# Side-chain swaps in a minibinder against a Caballeronia DUF3331 protein

The site on this DUF3331 domain-containing protein from Caballeronia posed a mixed chemical problem. An exposed strand edge offered backbone hydrogen bonds, but the side chains around it ranged from small and nonpolar to long and charged. A binder had to pair with that edge and cover its greasy patches while accommodating nearby glutamate and arginine residues.

Target sequence: MGPAANGHVSITIRERLTSRTASVSWSDSQLGCFAEQVWSLGRARVEDVCSISGEHIARGDPVFRPRKMRPPAINERSVIAAHHVLDAPLAE

Starting 65-residue binder: HLNIKKYIKEIVDYLYNYAEKKKGKKVKLTIDRIYMEYDDDGGIIFYVYATDENGFPWYAQLVKR

A model of the two together, with the target as the first chain:
């Protein structure tokens, strides 16, 4: 399923915060909106689809995902391919 | 002592402005919770949870160093 299947979800990379974290805006027109949310670099635990581009993500691929929080974020299972963040300049 | 009150005002104002930009009009928000914790990298992470008039949740997580 391509990017068009995620038509109600909007994701914007705001800035890289550190070498391993980024500020990301995430919204779903029905579930809620994160004006900014901290996402962390990790590896995919399962096969998945990038929430920005719709590209395939294999288990073990580098990804960014929402930082763990309590209660769990409504988008806790969302992932993006790491290159969307890592190719951006690091913020000071 | 850090200017926690200043940062809280800044983050709440940020959320209001973001919501207004997103909706194209002012959004009435009820601030449900503000939470903070130290980041491992030496900053503070502020968590803001809010709800608008329709029950739609608005969140922000902002790092201050």
């Amino acid at each position: 399923m391509g990017p068009a299947a995620n038509g109600h979800v909007s994701i914007t990379i705001r800035e890289r915060l550190t070498s391993r974290t980024a500020s990301v805006s995430w919204s779903d027109s029905q579930l809620g909106c994160f004006a900014e949310q901290v996402w962390s670099l990790g590896r995919a635990r399962v096969e998945d689809v990038c929430s920005i581009s719709g590209e395939h993500i294999a288990r073990g691929d580098p990804v960014f995902r929402p930082r763990k929080m309590r209660p769990p974020a409504i988008n806790e299972r969302s992932v993006i391919a790491a290159h969307h963040v890592l190719d951006a300049p690091l913020a000071e | 002592h850090l200017n926690i009150k200043k940062y809280i005002k800044e983050i709440v104002d940020y959320l209001y402005n973001y919501a207004e930009k997103k909706k194209g009009k002012k959004v009435k928000l009820t601030i449900d919770r503000i939470y903070m914790e130290y980041d491992d990298d030496g900053g503070i992470i502020f968590y803001v949870y809010a709800t608008d008039e329709n029950g739609f949740p608005w969140y922000a997580q902002l790092v201050k160093r």

All structures and outcomes here were computed, and experiments might show different effects. The binder laid its third strand along target residues 33 to 38, flanked by its first helix and second strand. Each variant was made from, and compared with, the best design so far, called the parent. All swaps were in the binder.

## Variant 1: Tyr14His and Trp58Val

Modelling placed Tyr14His with Trp58Val far below the parent. Tyr14, on the helix, had both hydrogen-bonded to and packed against target Glu36; histidine kept only the bond. On the third strand, valine still touched target Cys33, but neighbouring Pro57 lost target Leu31. Shrinking two aromatics plausibly thinned the interface, though their separate costs were unresolved.

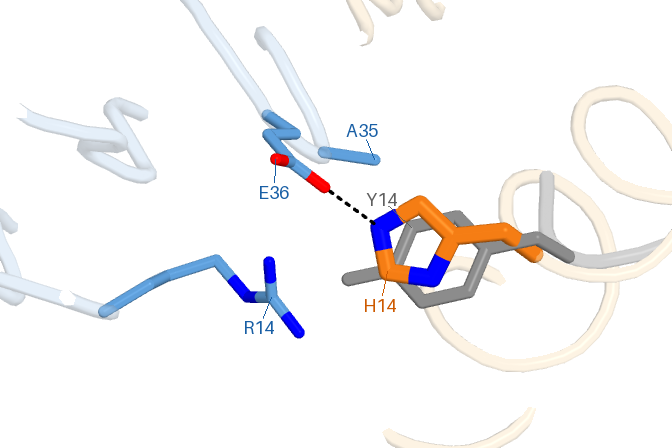
Tyr14His near target Arg14, Ala35 and Glu36, with the old side chain gray, the new one orange and target residues blue. Here and below, any dashes link polar atoms that lie close in one sampled model; the text goes by what most predictions agree on, which may be fewer bonds.

## Variant 2: Tyr14Gln and Phe56His

Against the parent, Tyr14Gln with Phe56His was predicted to lose heavily on binding. Phe56, on the third strand, had covered target Ser29, Gly32 and Cys33, small residues that leave room for a flat nonpolar ring. Both replacements were more polar, but the variant had no reliable modelled placement, so its contacts could not be read.

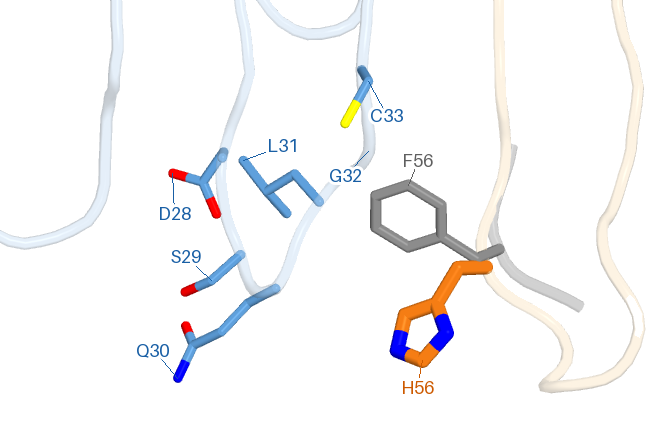
Phe56His beside target residues Asp28 to Cys33.

## Variant 3: Tyr18Phe and Lys22Leu

The binder with Tyr18Phe and Lys22Leu was a comparable predicted hit to the parent. On the helix, phenylalanine preserved the tyrosine's packing against target Cys33 and Ala35. Leucine gave up the lysine's hydrogen bond to target Ser27 and only grazed Cys33, suggesting that this bond mattered little. The parent was retained.

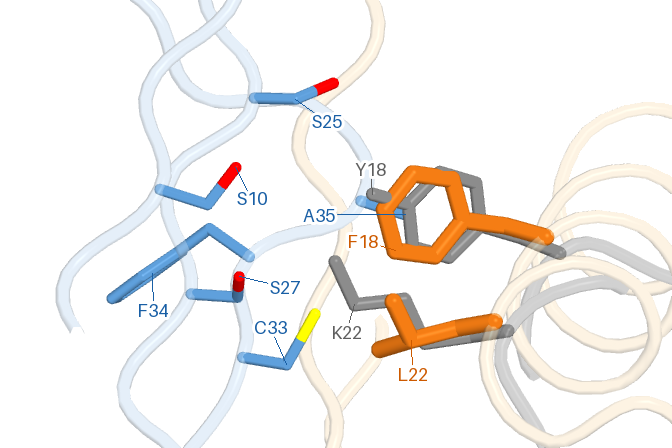
Tyr18Phe and Lys22Leu near target Ser27, Cys33 and Ala35.

## Variant 4: Tyr47Asn and Tyr49Phe

In silico, Tyr47Asn with Tyr49Phe raised affinity, and both swaps were carried forward. These second-strand tyrosines had packed against target Met69, which Asn47 now scarcely reached. Phe49 lost the hydroxyl's bond to the backbone of target Arg70, but kept Met69 and added target Pro71. A nonpolar ring may have suited that methionine and proline better, although neither swap was tested alone.

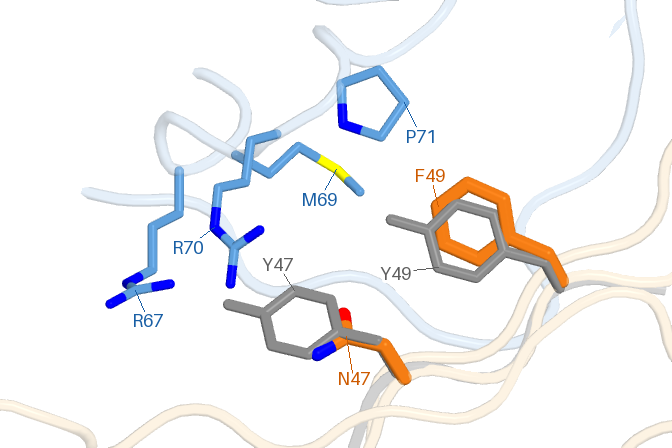
Tyr47Asn and Tyr49Phe near target Met69, Arg70 and Pro71.

## Variant 5: Tyr14His and Pro57Asp

The computed effect of Tyr14His with Pro57Asp was a large reduction in binding. In the new parent, Tyr14 hydrogen-bonded to target Arg14 as well as Glu36. Pro57 rested on target Leu31 and Gly32 and paired with the Cys33 backbone. Aspartate seemed ill suited to that nonpolar patch, but no dependable pose emerged, and His14 may have contributed.

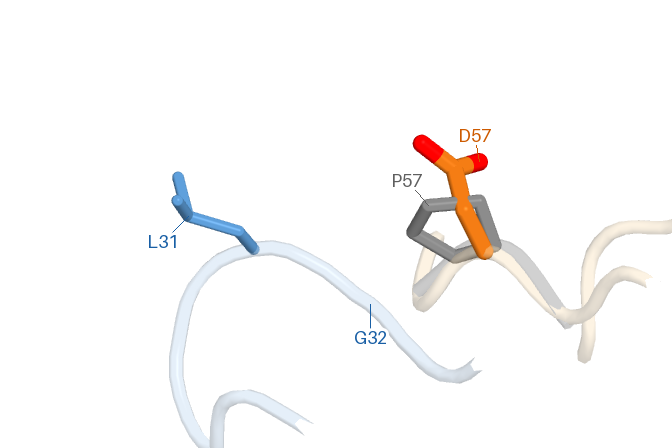
Pro57Asp beside target Leu31 and Gly32.

## Variant 6: Tyr14His and Tyr18Leu

Predictions put Tyr14His with Tyr18Leu well beneath the parent. Histidine kept its bond to target Glu36 but lost the packing there and the bond to target Arg14. Leucine retained target Ala35 without reaching Cys33. Elsewhere, Phe49 lost target Pro71 and Leu62 lost Glu36, so the two smaller helix side chains may have unsettled the wider fit.

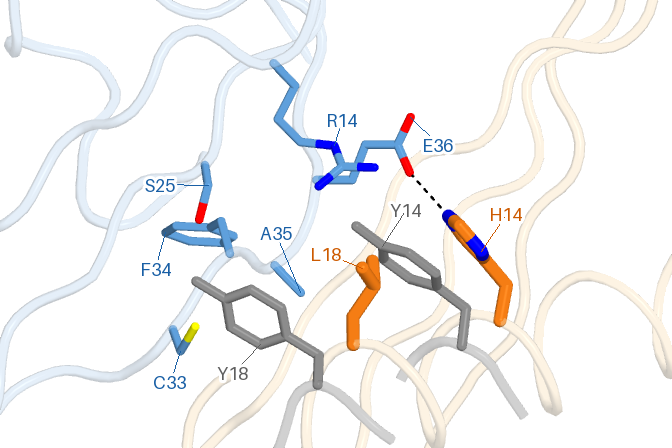
Tyr14His and Tyr18Leu near target Arg14, Cys33, Ala35 and Glu36.

## Variant 7: Phe56Arg and Arg65Trp

Compared with the parent, Phe56Arg with Arg65Trp was expected to bind much less well. One swap put a flexible, charged side chain where a ring had covered target Ser29, Gly32 and Cys33. The other removed the terminal arginine that bonded to the backbone of target Leu17. The resulting complex was too uncertain to show which mattered.

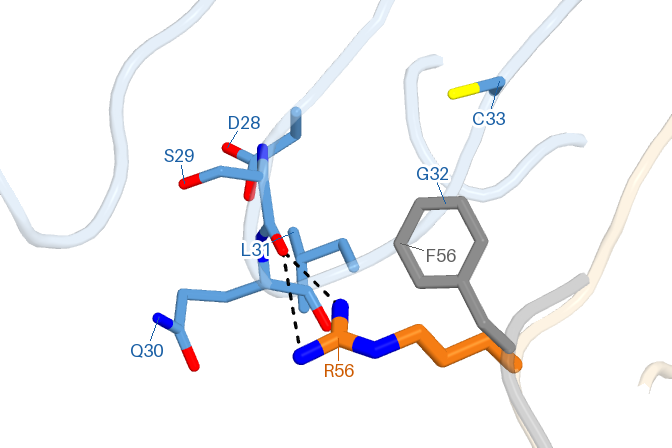
Phe56Arg beside target residues Asp28 to Cys33.

## Variant 8: Phe49Tyr and Tyr59Gln

The binder carrying Phe49Tyr and Tyr59Gln was a far weaker predicted hit than the parent. Restoring tyrosine at position 49 kept target Met69 but lost Pro71. On the third strand, Gln59 retained the backbone bonds to target Cys33 and Ala35 and still touched Phe34. Glutamine probably covered Phe34 less well than a ring, though the contacts alone did not explain so large a drop.

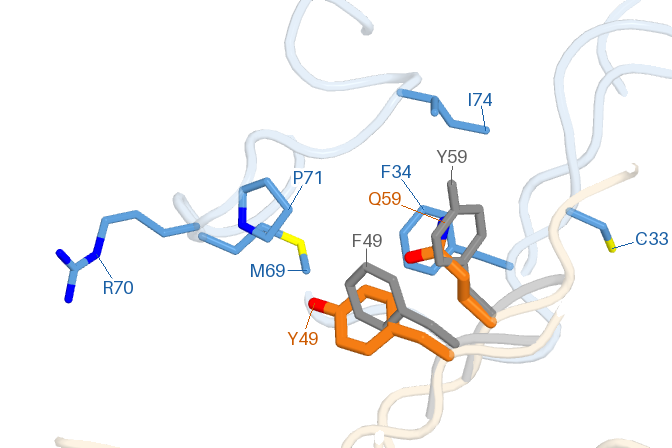
Phe49Tyr and Tyr59Gln near target Phe34, Met69, Pro71 and Ile74.

## Variant 9: Tyr14Phe and Tyr59Phe

In the model, Tyr14Phe with Tyr59Phe lowered affinity. Phe14 packed against target Arg14, Ala35 and Glu36 but could form neither of the tyrosine's hydrogen bonds. Phe59 kept its strand pairing and its contact with target Phe34, and added Ile74. The missing hydroxyl at position 14 was the likelier cause, though this was not isolated.

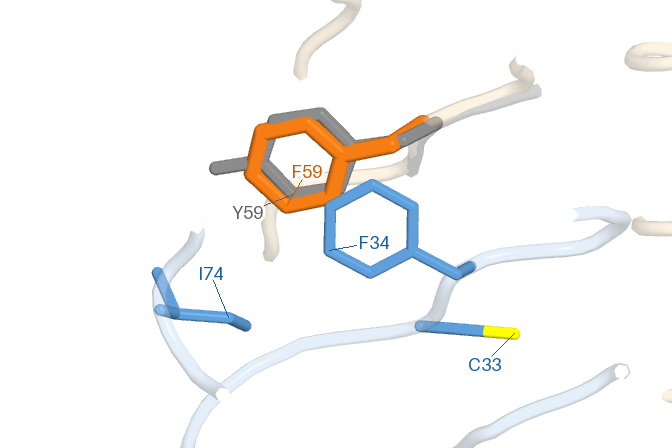
Tyr59Phe near target Cys33, Phe34 and Ile74.

## Variant 10: Tyr18Phe

Tyr18Phe alone left predicted binding essentially as it was, and was not adopted. The ring still lay against target Cys33 and Ala35, suggesting that these nonpolar partners had little use for the hydroxyl. Lys22 exchanged its bond to target Ser27 for packing on Cys33, and Tyr14 lost its bond to target Arg14.

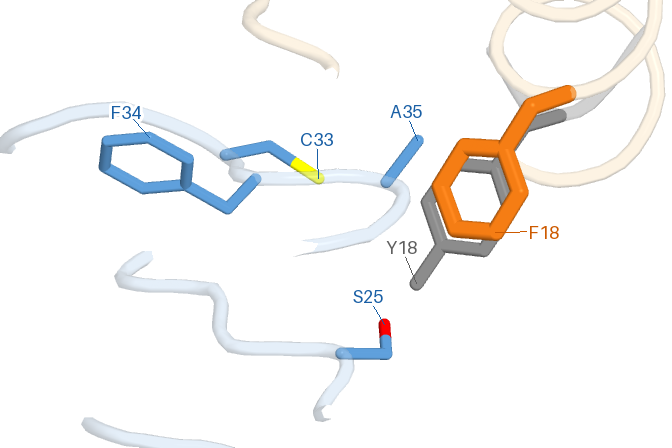
Tyr18Phe near target Ser25, Cys33 and Ala35.

## Variant 11: Ile45Trp

The calculations ranked Ile45Trp far below the parent. Ile45, on the second strand, had packed against target Arg67; tryptophan kept that contact and added target Val38. Binder Tyr35 also gained target Arg70, while Tyr14 lost its bond to target Arg14. These changes did not account for the drop, but the bulky indole may have strained the fit.

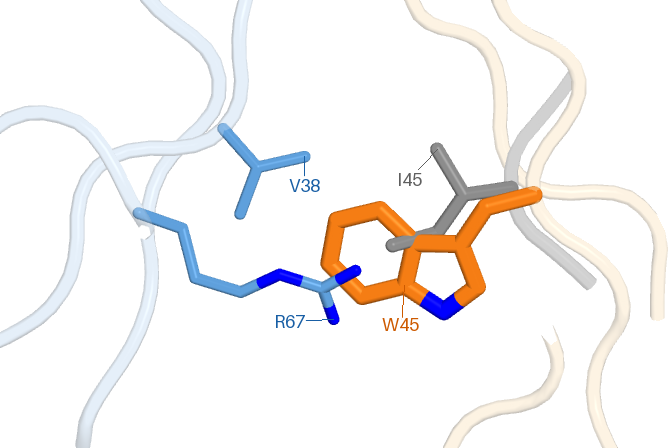
Ile45Trp near target Val38 and Arg67.

## Variant 12: Ile45Met and Pro57Arg

Against the parent, Ile45Met with Pro57Arg likely lost on predicted binding. Methionine touched target Val38 instead of Arg67. Arg57 preserved the backbone bond to target Cys33 but abandoned Leu31 and Gly32, which a compact proline presumably fitted better. Tyr14 also stopped packing on target Glu36, and Gln61 shifted from target Gln37 to Val38.

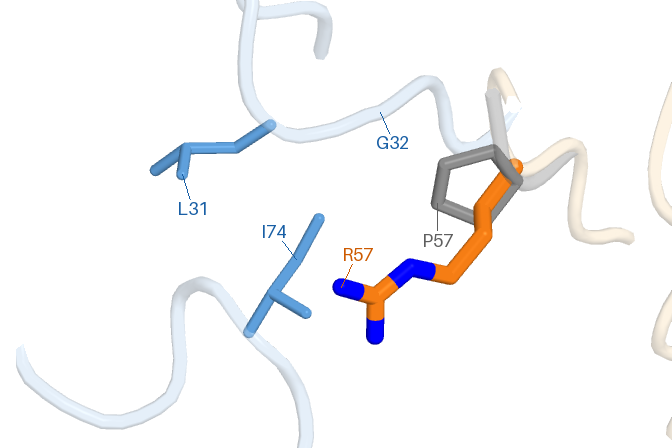
Pro57Arg near target Leu31, Gly32 and Ile74.

## Variant 13: Ile4Glu

The binder with Ile4Glu was computed to be about as good a hit as the parent, which was retained. Neither side chain at this early helix position made a lasting target contact, which probably explained why the added charge mattered so little.

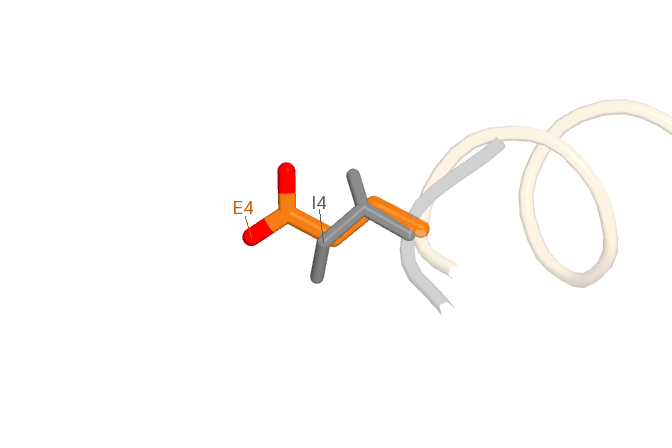
Ile4Glu, with no target residue close enough to be drawn.

## Variant 14: Trp58Leu

In silico, Trp58Leu lowered affinity. Leucine still touched target Cys33, and binder Tyr38 gained a hydrogen bond to target Arg67 involving the backbone, so the contacts gave no clear reason. The broad indole may have covered the cysteine or supported the binder's fold better than either leucine or the earlier valine.

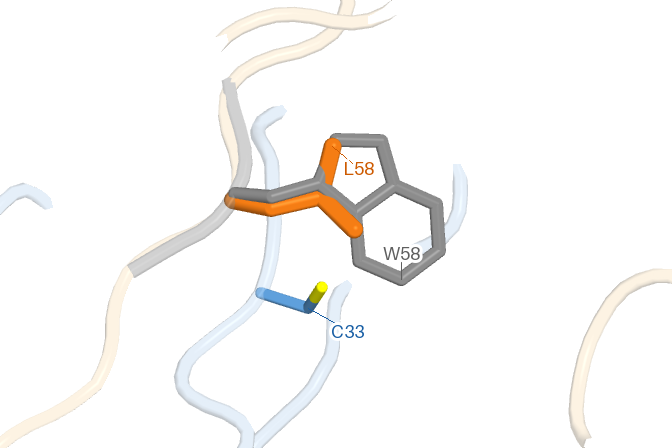
Trp58Leu beside target Cys33.

## Variant 15: Ala60Leu

Ala60Leu boosted predicted binding and was carried forward into a new parent. Alanine, midway along the third strand, had hardly reached target Ala35 and Glu36. Leucine packed against both, probably filling spare room beside the alanine and the glutamate's aliphatic stem. Lys22 also gained target Cys33, while binder Tyr35 lost a bond to the backbone of target Arg70.

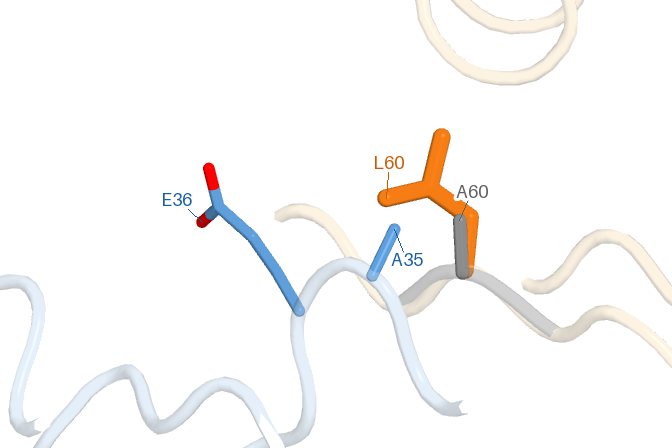
Ala60Leu beside target Ala35 and Glu36.

## Variant 16: Tyr14Glu

Modelling placed Tyr14Glu below the parent. The tyrosine's bonds to target Arg14 and Glu36 disappeared, along with its packing on Glu36, and the new carboxylate sat near that like charge. Gln61 moved from target Gln37 to Val38. Repulsion probably added to the cost, but neutral replacements had also appeared only in lower-ranked variants, pointing to the loss of tyrosine itself.

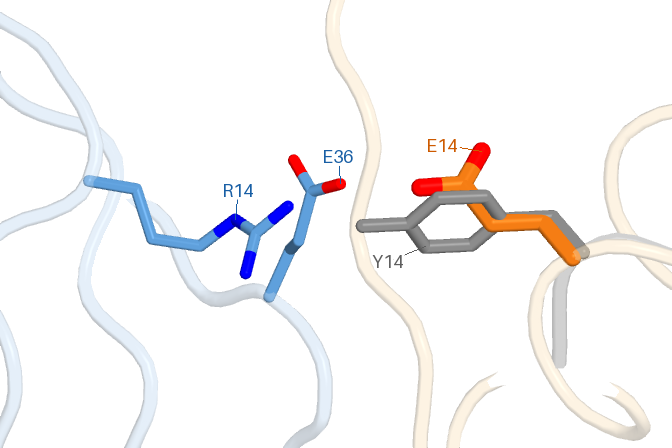
Tyr14Glu near target Arg14 and Glu36.

## Variant 17: Phe56Ile and Pro57Lys

Relative to the parent, Phe56Ile with Pro57Lys was predicted to lose badly on binding. Phe56 had covered target Ser29, Gln30, Gly32 and Cys33, whereas isoleucine only brushed Gln30 and Gly32. Lysine kept the backbone bond to Cys33 but left target Leu31 and Gly32. Lys22 lost Cys33 and Leu62 lost target Glu36. Together, the swaps apparently uncovered this end of the target strand.

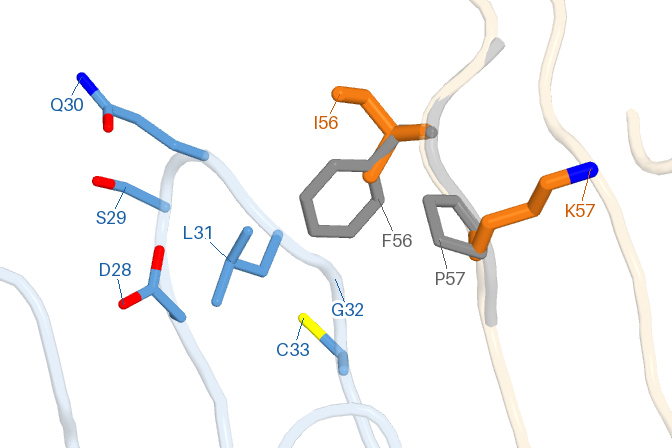
Phe56Ile and Pro57Lys beside target residues Asp28 to Cys33.

## Variant 18: Tyr18Phe

The binder with Tyr18Phe, now alongside Leu60, was a comparable predicted hit to the parent, and the swap was not kept. Phenylalanine again held target Cys33 and Ala35, consistent with the ring doing the work. Leu60 lost Ala35 and Leu62 lost target Glu36, without evident cost.

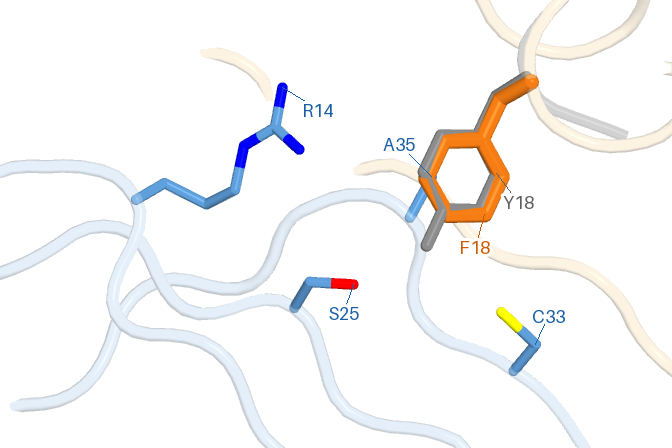
Tyr18Phe near target Arg14, Ser25, Cys33 and Ala35.

## The best design and what the target favored

The best design, variant 15, combined Tyr47Asn, Tyr49Phe and Ala60Leu. It ranked far above the start in predicted binding, with a confidently modelled interface.

Final sequence: HLNIKKYIKEIVDYLYNYAEKKKGKKVKLTIDRIYMEYDDDGGIIFNVFATDENGFPWYLQLVKR

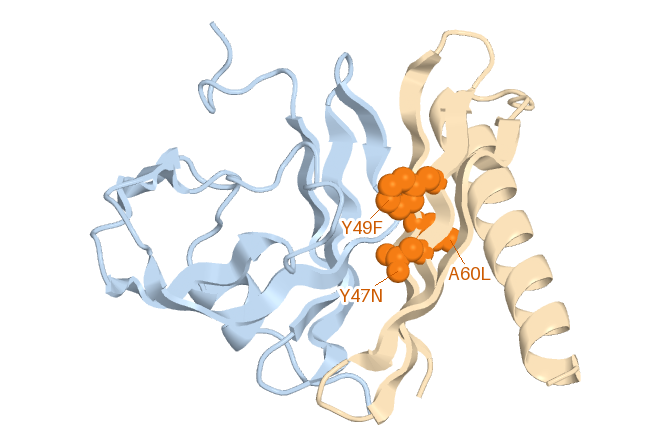
The final complex, with the target pale blue, the binder pale orange and side chains differing from the start as orange spheres.

The predictions favored a strand paired through binder positions 57, 59 and 61 with the backbone of target Cys33, Ala35 and Glu36, surrounded by close-fitting side chains. They preferred tryptophan at 58 over Cys33 and leucine at 60 against Ala35 and Glu36. On evidence from paired swaps, they also favored phenylalanine at 56 and proline at 57 over target Ser29 to Cys33, and an aromatic at 59 against Phe34.

On the helix, position 14 was best served by tyrosine, offering both a ring and a hydroxyl to target Arg14 and Glu36, while position 18 accepted tyrosine or phenylalanine. The second strand did best with isoleucine at 45 against target Arg67 and, alongside Asn47, phenylalanine at 49 against target Met69.

The predictions argued against an acid beside target Glu36, charged replacements at 56 or 57, tryptophan at 45, and shrinking the aromatics at 14, 56, 58 and 59. Intact backbone pairing was not enough on its own, as several variants kept it and still lost predicted affinity.